Designing a minibinder against an ASCH domain-containing protein

The target is an ASCH domain-containing protein from Actinomycetes, or possibly one domain of it. Its sequence is: MDDAMYQPTEEDLEPAGRAAPAAPAATQSLPFHHSYLDAVRTGRKTTTVRLRNTVGTGPVDLVFELDDEMVLPGEVTRVTSKRVGELTDADAVADGFRDLAELQDRLRFHYPRIEATDDATIVHFRLTG

The starting minibinder has 63 residues: QVVSYRDLSPRKREFFERFLRLLKENFSDEQIRRQFGVSEGIDLSSEEVLLRLFYNFPYYFYI

This is the structural model for those sequences.
């Protein structure tokens, strides 16, 4: 449920039997470094780990370049949470990493205040295009 | 060229705002200077400074 829209410019998909085409709608976005593009395209990366989540289930644009048109259509299928200290090898592999040690190294490098007791949001997604 | 916040596309504005929230939640000013190489004389409350930081590290938090 993603009804807390800030300043929507929306393009609604038409539901069966009721059409209300309007101004283009703002689709929620998940940014990624472009180095993850191949992993996402091949299905090796189906999650992203966020310490501050901004997306909910539903349609999402997967954005791989800030000044580029590298955007893949997707859907957030599930949003789950666990403590950083409870992350597993399976979580790391779903995120596109070799194992938990690699995921933990990247988290500590990018989040200098991270603690095992912090909440990590795991955003599950799939490509739809 | 770097422009003001008002000249950013809606998507870039959203990404900038997400970046700022994560930056402020995860770093003190001293940690920002150390982690991103920002000199003591540079004003970290300046929108222009924060935009430059964003353009240099736009995907910093996204793993």
């Amino acid at each position: 449920m993603d009804d807390a829209m800030y300043q929507p410019t929306e393009e609604d998909l038409e539901p069966a039997g009721r059409a209300a085409p309007a101004a283009p709608a703002a689709t929620q976005s998940l940014p990624f470094h472009h180095s993850y593009l191949d992993a996402v395209r091949t299905g090796r990366k189906t999650t992203t780990v966020r310490l501050r989540n901004t997306v909910g289930t539903g349609p999402v644009d997967l954005v791989f370049e800030l000044d580029d048109e590298m955007v893949l259509p997707g859907e957030v299928t599930r949003v789950t949470s666990k403590r950083v200290g409870e992350l597993t090898d399976a979580d790391a592999v779903a995120d596109g990493f070799r194992d938990l040690a690699e995921l933990q190294d990247r988290l500590r490098f990018h989040y200098p205040r991270i603690e095992a007791t912090d909440d990590a949001t795991i955003v599950h997604f799939r490509l739809t295009g | 060229q770097v422009v003001s916040y008002r000249d950013l596309s809606p998507r870039k504005r959203e990404f900038f705002e997400r970046f700022l929230r994560l930056l402020k939640e995860n770093f003190s000013d001293e940690q920002i200077r150390r982690q991103f190489g920002v000199s003591e004389g540079i004003d970290l409350s300046s929108e222009e400074v924060l935009l430059r930081l964003f353009y240099n590290f736009p995907y910093y938090f996204y793993i």

The target's site includes strand residues S29 to H33 and V63, loop residues R52 and L66, and a helix and loop running from R106 to R113. The binder meets it mainly through helix 1 and its C-terminal loop, or tail. All structures and binding effects here, however plausible, are computed rather than measured. Each candidate is made from the best design so far, the incumbent, and compared with it.

1. Q: Is Y59E harmful or helpful? A: Harmful, by prediction. In the binder's tail, Y59 rests against target P31, F32, H33, E65 and L66 and hydrogen-bonds to the backbone of the last two. Glutamate puts a negative charge in place of that broad ring, probably a poor match for a partly nonpolar patch containing target E65. The candidate cannot be placed reliably on the target.

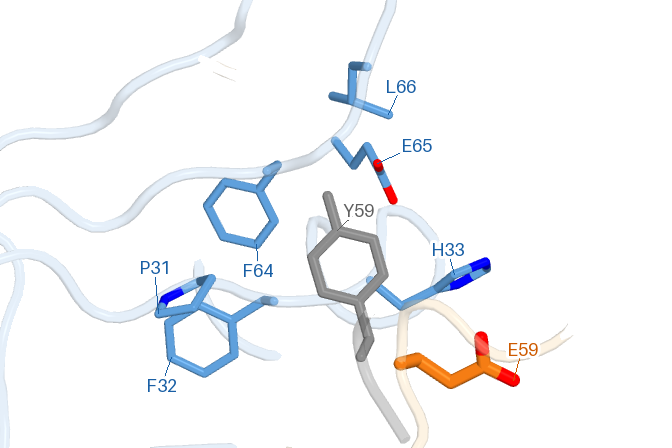
Y59E beside target P31, F32, H33, E65 and L66, with the old side chain gray, the new one orange and target residues blue. In every panel, a dashed line is a polar contact in that particular model; the text counts only contacts that most of the models share.

2. Q: Does the Y60S candidate bind less or more avidly than the incumbent? A: Less avidly, as modelled. Binder Y60 lies against target H110 and hydrogen-bonds to the backbone of F109 and H110. Serine keeps a hydroxyl but presumably lacks the reach and surface to do the same, although its contacts are uncertain.

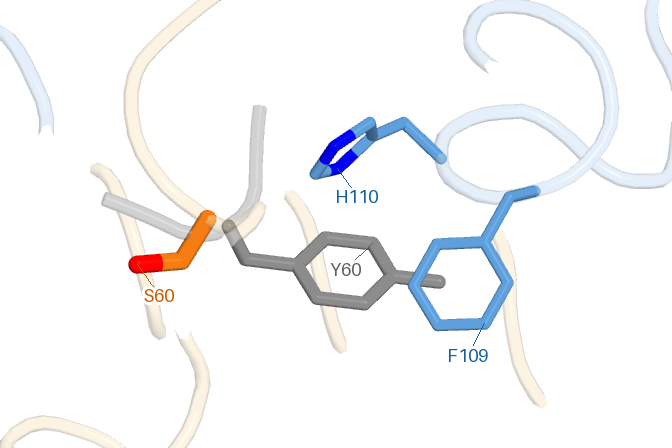
Y60S beside target F109 and H110.

3. Q: How does the Y59I candidate fare against the target? A: It is predicted to fare far worse. No dependable binding arrangement emerges. Isoleucine is nonpolar, yet it serves no better than glutamate, which suggests that the patch around target P31 and F32 wants tyrosine's flat ring, its hydroxyl, or both.

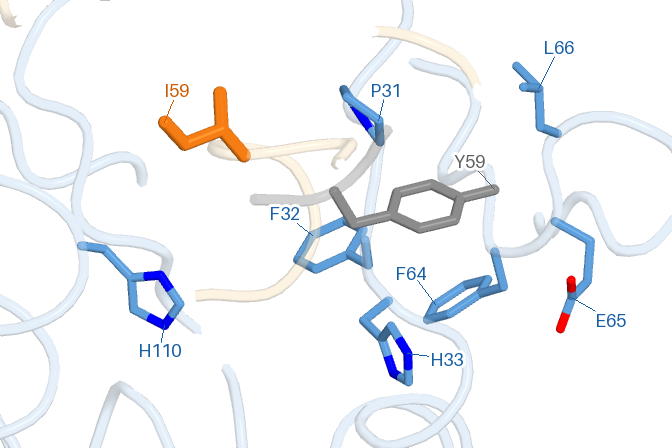
Y59I, laid onto the incumbent's pose, near target P31, F32, H33, E65 and L66.

4. Q: Do F54L, Y60N and I63W weaken the interaction? A: Yes, the computed interaction weakens greatly. In the incumbent, F54 in helix 3 touches target L66, Y60 meets target H110, and the terminal I63 nestles among target F97, R106 and L107. Tryptophan may be too bulky there, while the other substitutions remove rings. The new contacts are unresolved, and no single change can be blamed.

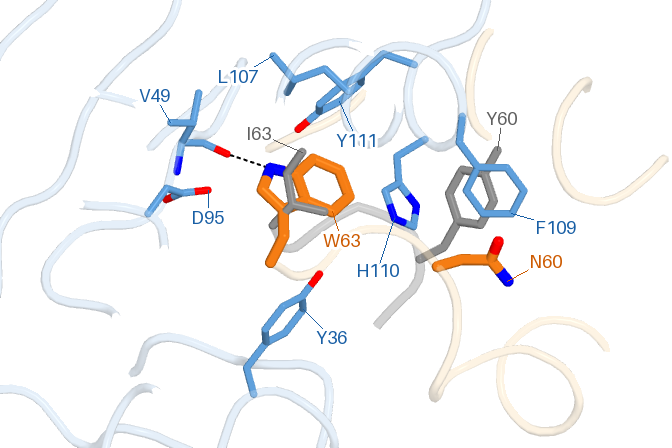
I63W and Y60N near target Y36, V49, L107, F109 and H110.

5. Q: Will the target be bound less tightly after K12A, F15L and F61I? A: Yes, looser binding is expected. In helix 1, K12 forms a salt bridge with target D67, and F15 covers target S29, P31 and V63. The tail's F61 hydrogen-bonds through its backbone to target Y111. Smaller side chains may cover the site less well, but the candidate's placement is uncertain.

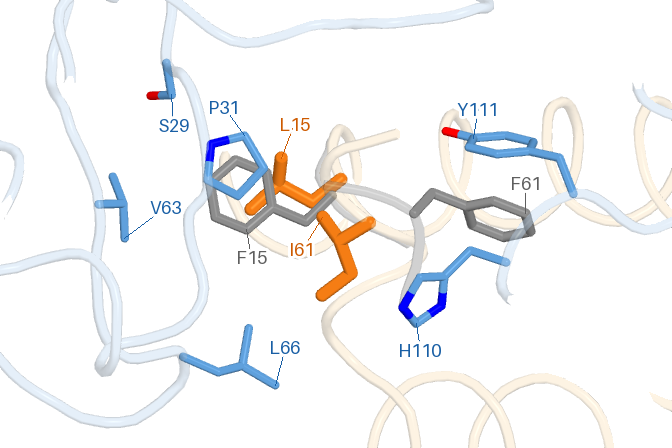
F15L and F61I, laid onto the incumbent's pose, near target S29, P31, V63, H110 and Y111.

6. Q: Briefly: R18E with N26S, and binding? A: The pair improves predicted binding. In helix 1, R18 hydrogen-bonds to target T54 and the S29 backbone, whereas E18 only grazes target R52 and T54. Binder S26 touches target Y111 as N26 does. In the tail, I63 gains contact with target Y36, and Y59 loses its hydrogen bond to target L66. Reversing a positive charge near target R52 may help, though neither substitution is tested alone. This candidate becomes the incumbent.

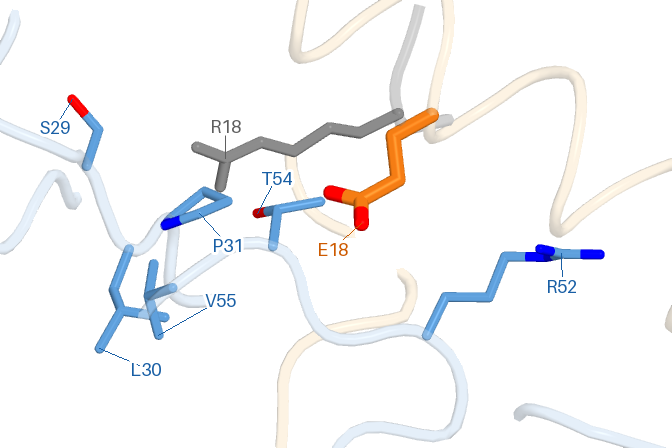
R18E near target S29, R52 and T54.

7. Q: Is R11E with L22W harmful or helpful? A: Very harmful, according to the prediction. Binder R11 forms salt bridges with target D61 and E69, hydrogen-bonds to S29 and leans on V63. Further along helix 1, L22 touches target R52. The target's acids would probably repel glutamate, but tryptophan's bulk may also contribute, and the candidate has no trustworthy bound structure.

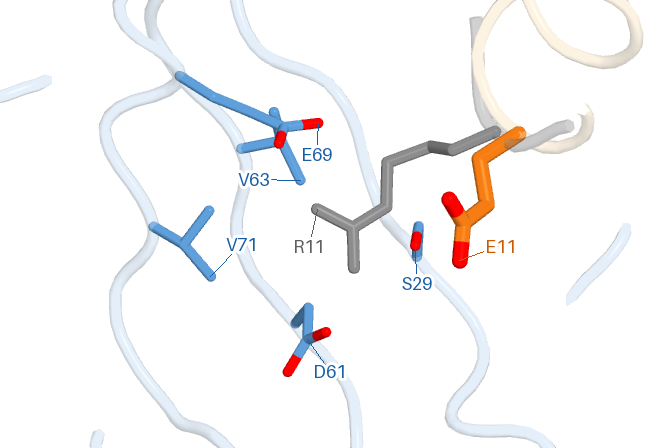
R11E, laid onto the incumbent's pose, near target S29, D61, V63 and E69.

8. Q: Does the candidate with R11D and Y60T bind less or more avidly? A: Less avidly, by prediction. Binder D11 keeps none of arginine's steady contacts. T60 retains the backbone hydrogen bond to target H110 but loses the ring's packing against F109 and H110. Binder F15 trades target S29 and V63 for L66, while binder K24 and S26 gain hydrogen bonds to target R113, apparently too little to compensate.

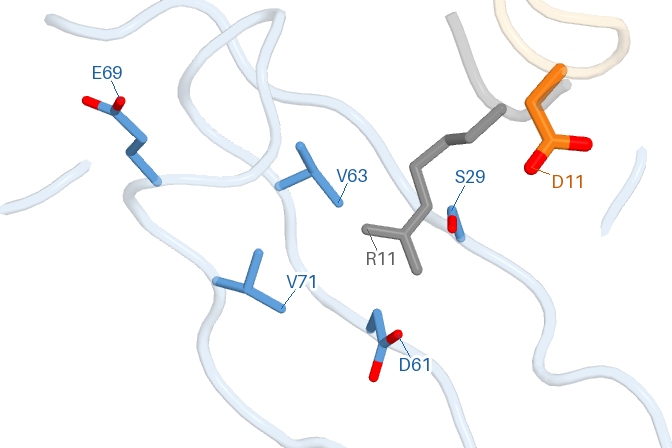
R11D near target S29, D61, V63 and E69.

9. Q: How does the candidate with Q35K, F61S and Y62D fare? A: Much worse, as computed. Q35 in helix 2 only brushes target F109, but F61 lies against target H110 and Y111, and Y62 against target P31, F32 and R50. Exchanging those tail rings for small polar groups is the likelier cause, though the new contacts cannot be established.

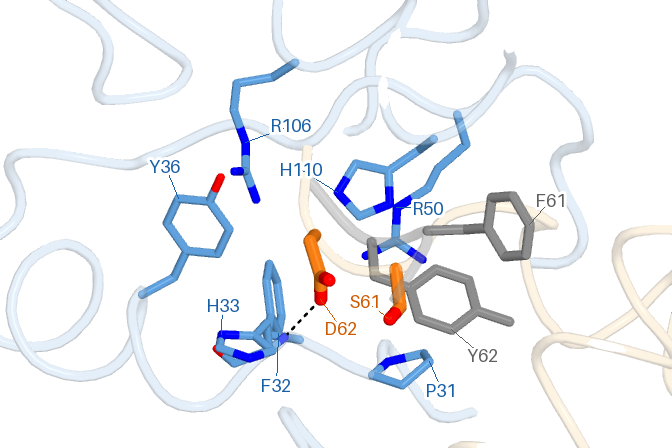
Y62D and F61S near target P31, F32, H33, R50 and H110.

10. Q: Does K12Q weaken the interaction? A: No, the modelled interaction tightens. In this incumbent, K12 has no salt bridge to target D67; it touches target L66 and hydrogen-bonds to its backbone. Glutamine does the same without a charge, so the contacts do not explain the gain. K12Q is carried forward.

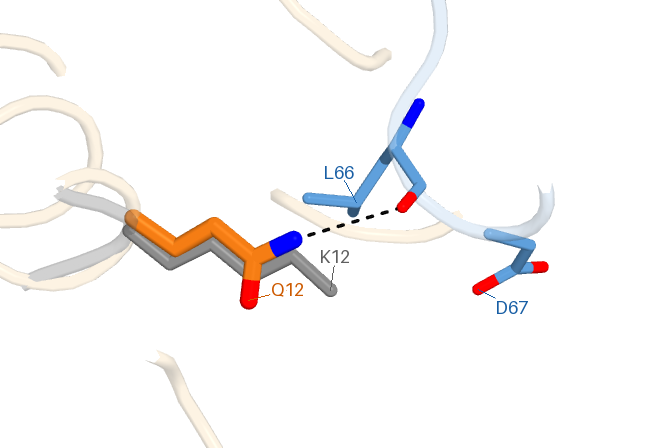
K12Q beside target L66 and D67.

11. Q: Will the target be bound less tightly after L20A? A: Yes, less tightly, by prediction. Neither leucine nor alanine at this helix 1 position steadily touches the target. Small shifts elsewhere, such as binder R11 pairing with target D68 instead of E69, offer no clear explanation. Leucine may support the binder's own fold.

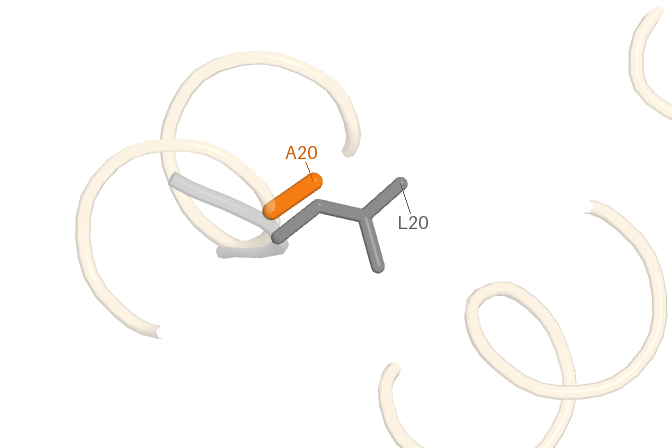
L20A, with no target residue close enough to be drawn.

12. Q: Briefly: Q35F, Y55N and P58T, and binding? A: They severely impair predicted binding. Y55 in helix 3 and P58 in the tail both rest on target L66. T58 keeps that contact, but N55 and F35 make no lasting contact with the target, and binder S26 leaves target Y111. Reduced cover for the nonpolar L66 may matter, as may the loss of proline's rigidity.

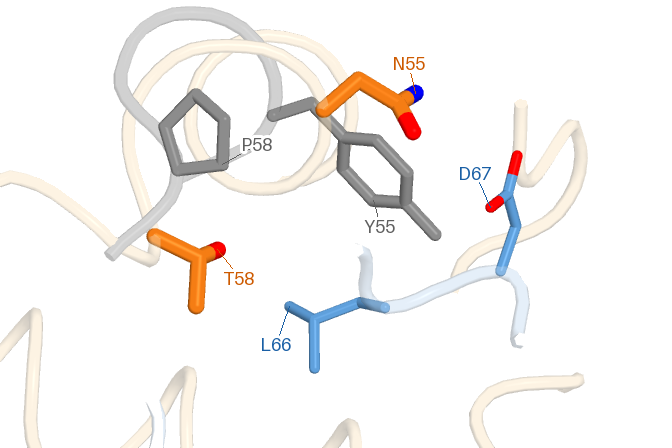
P58T and Y55N beside target L66 and D67.

13. Q: Is S28Y harmful or helpful? A: Very harmful, as modelled. Binder S28, in the loop after helix 1, hardly reaches target R113, so its contacts do not account for the loss. A large ring might disturb the turn, but the candidate's position on the target is unresolved.

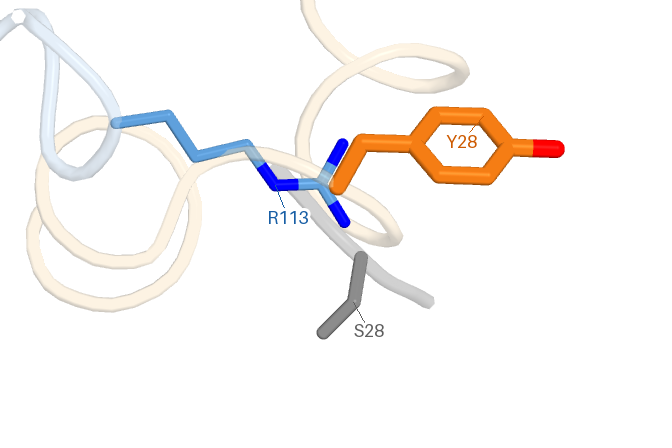
S28Y, laid onto the incumbent's pose, near target R113.

14. Q: Does the candidate with F61H and I63M bind less or more avidly? A: Far less avidly, the prediction says. Binder F61 sits against target H110 and Y111, while I63 fits among target Y36, R106, L107 and H110. Histidine is more polar than phenylalanine, and methionine more flexible than isoleucine. Either could loosen the tail's fit, though no reliable pose shows how.

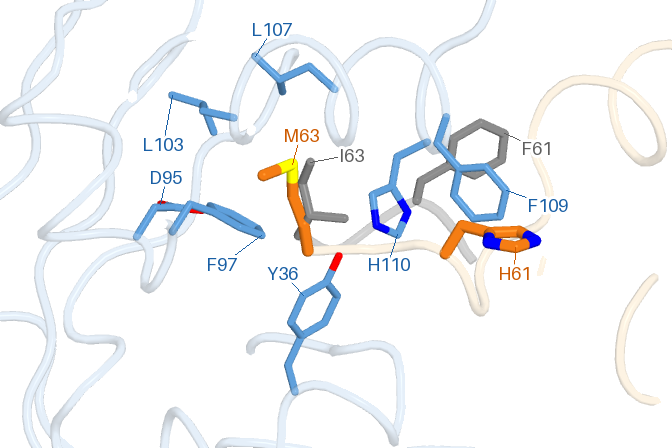
I63M and F61H near target Y36, F97, L107 and H110.

15. Q: How does the candidate with F54P and Y62W fare? A: It is expected to fare much worse. Proline removes the ring that meets target L66 and may distort binder helix 3. Tryptophan may overfill the space Y62 occupies beside target P31, F32 and R50. Both ideas remain inferences, since the bound arrangement is uncertain.

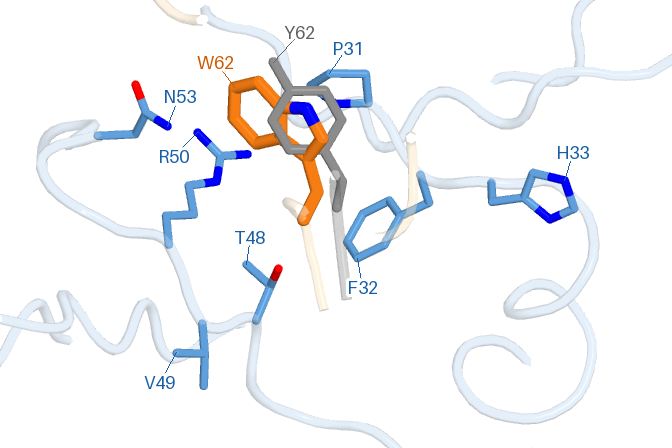
Y62W near target P31, F32, H33 and R50.

16. Q: Do L20A, L22R and Q31E weaken the interaction? A: No, the predicted interaction tightens. Where L22 touches target R52, R22 lies along target Y111 and hydrogen-bonds to the H110 backbone. In helix 2, E31 turns a glancing contact into a salt bridge with target R113, while A20 still makes no steady contact. Binder S26 moves from target Y111 to P112 and R113, I63 gains target V49, and Y60 loses some of its hold on target F109 and H110. Since L20A alone is unfavorable, the new charged residues probably supply the gain. All three substitutions enter the incumbent.

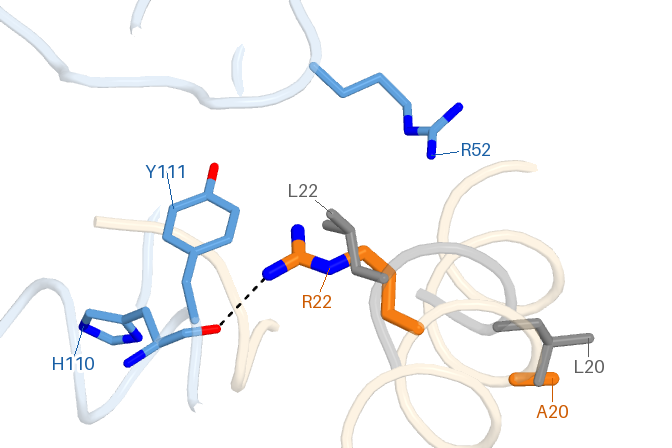
L22R and L20A, with target R52, H110 and Y111.

17. Q: Will the target be bound less tightly after R11E, E25D and Y55E? A: Yes, far less tightly, as computed. R11E reverses the charge facing target D61 and E69, E25D shortens the salt-bridge partner of target R52, and Y55E replaces a ring on target L66 with an acid. Each could hurt, and the candidate cannot be positioned with confidence.

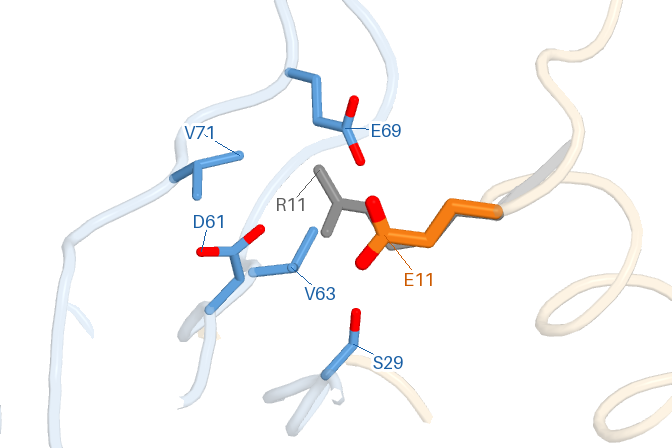
R11E, laid onto the incumbent's pose, near target S29, D61, V63 and E69.

18. Q: Briefly: E18I and binding? A: It greatly impairs modelled binding. Binder E18 only skims target R52, I18 has no stable target contact, and the binder shifts on the target. So faint a contact hardly explains the loss. This position may need a polar side chain, with glutamate also offering longer-range attraction to R52.

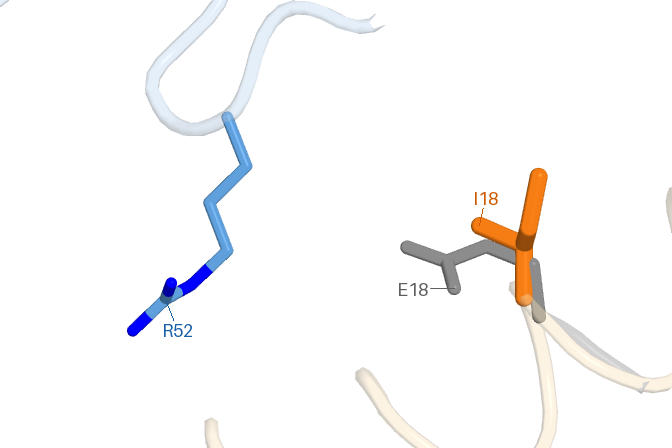
E18I near target R52.

19. Q: Are E18F, S26T and E31H harmful or helpful? A: Very harmful, by prediction. Binder position 18 again turns nonpolar, threonine adds a branch where S26 meets target P112 and R113, and histidine removes the negative charge paired with R113. The new contacts are unclear, and these effects cannot be separated.

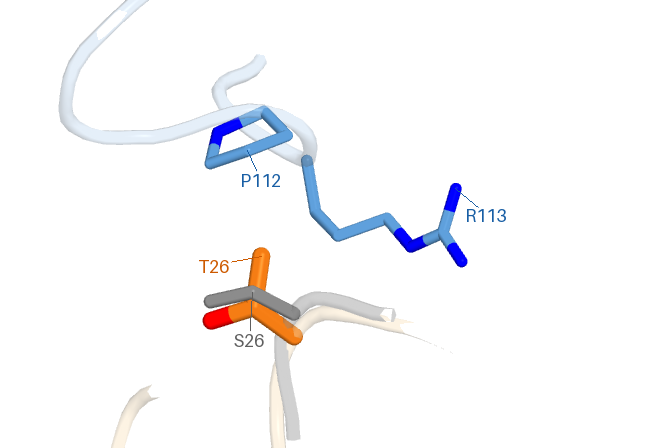
S26T, laid onto the incumbent's pose, beside target P112 and R113.

The best design is candidate 16, which carries K12Q, R18E, L20A, L22R, N26S and Q31E. It is predicted to bind far better than the starting design, and its interface is modelled with confidence. Its sequence is: QVVSYRDLSPRQREFFEEFARRLKESFSDEEIRRQFGVSEGIDLSSEEVLLRLFYNFPYYFYI

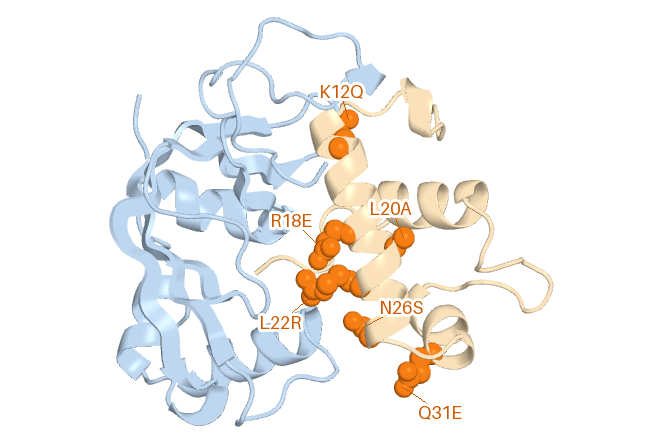
The final complex, with the target pale blue, the binder pale orange and side chains that differ from the start as orange spheres.

The predictions favor a binder with an aromatic tail and a branched nonpolar tip: Y59 and Y62 against target P31 and F32, Y60 by target F109 and H110, and I63 among target Y36, V49, F97 and L107. Binder F15 covers target P31 and V63, while Q12, F54, Y55 and P58 gather around target L66. Single substitutions support tyrosine at 59 and 60 and glutamine at 12; the other preferences rest on combined changes.

Around this core, the predictions favor complementary polar groups: R11 facing target D61 and E69, E25 facing target R52, E31 facing target R113, and R22 reaching the backbone of target H110, with a small S26 beside target P112. They argue against an acid at binder position 11, a nonpolar residue at 18, tyrosine at 28, and stripping the tail of its rings.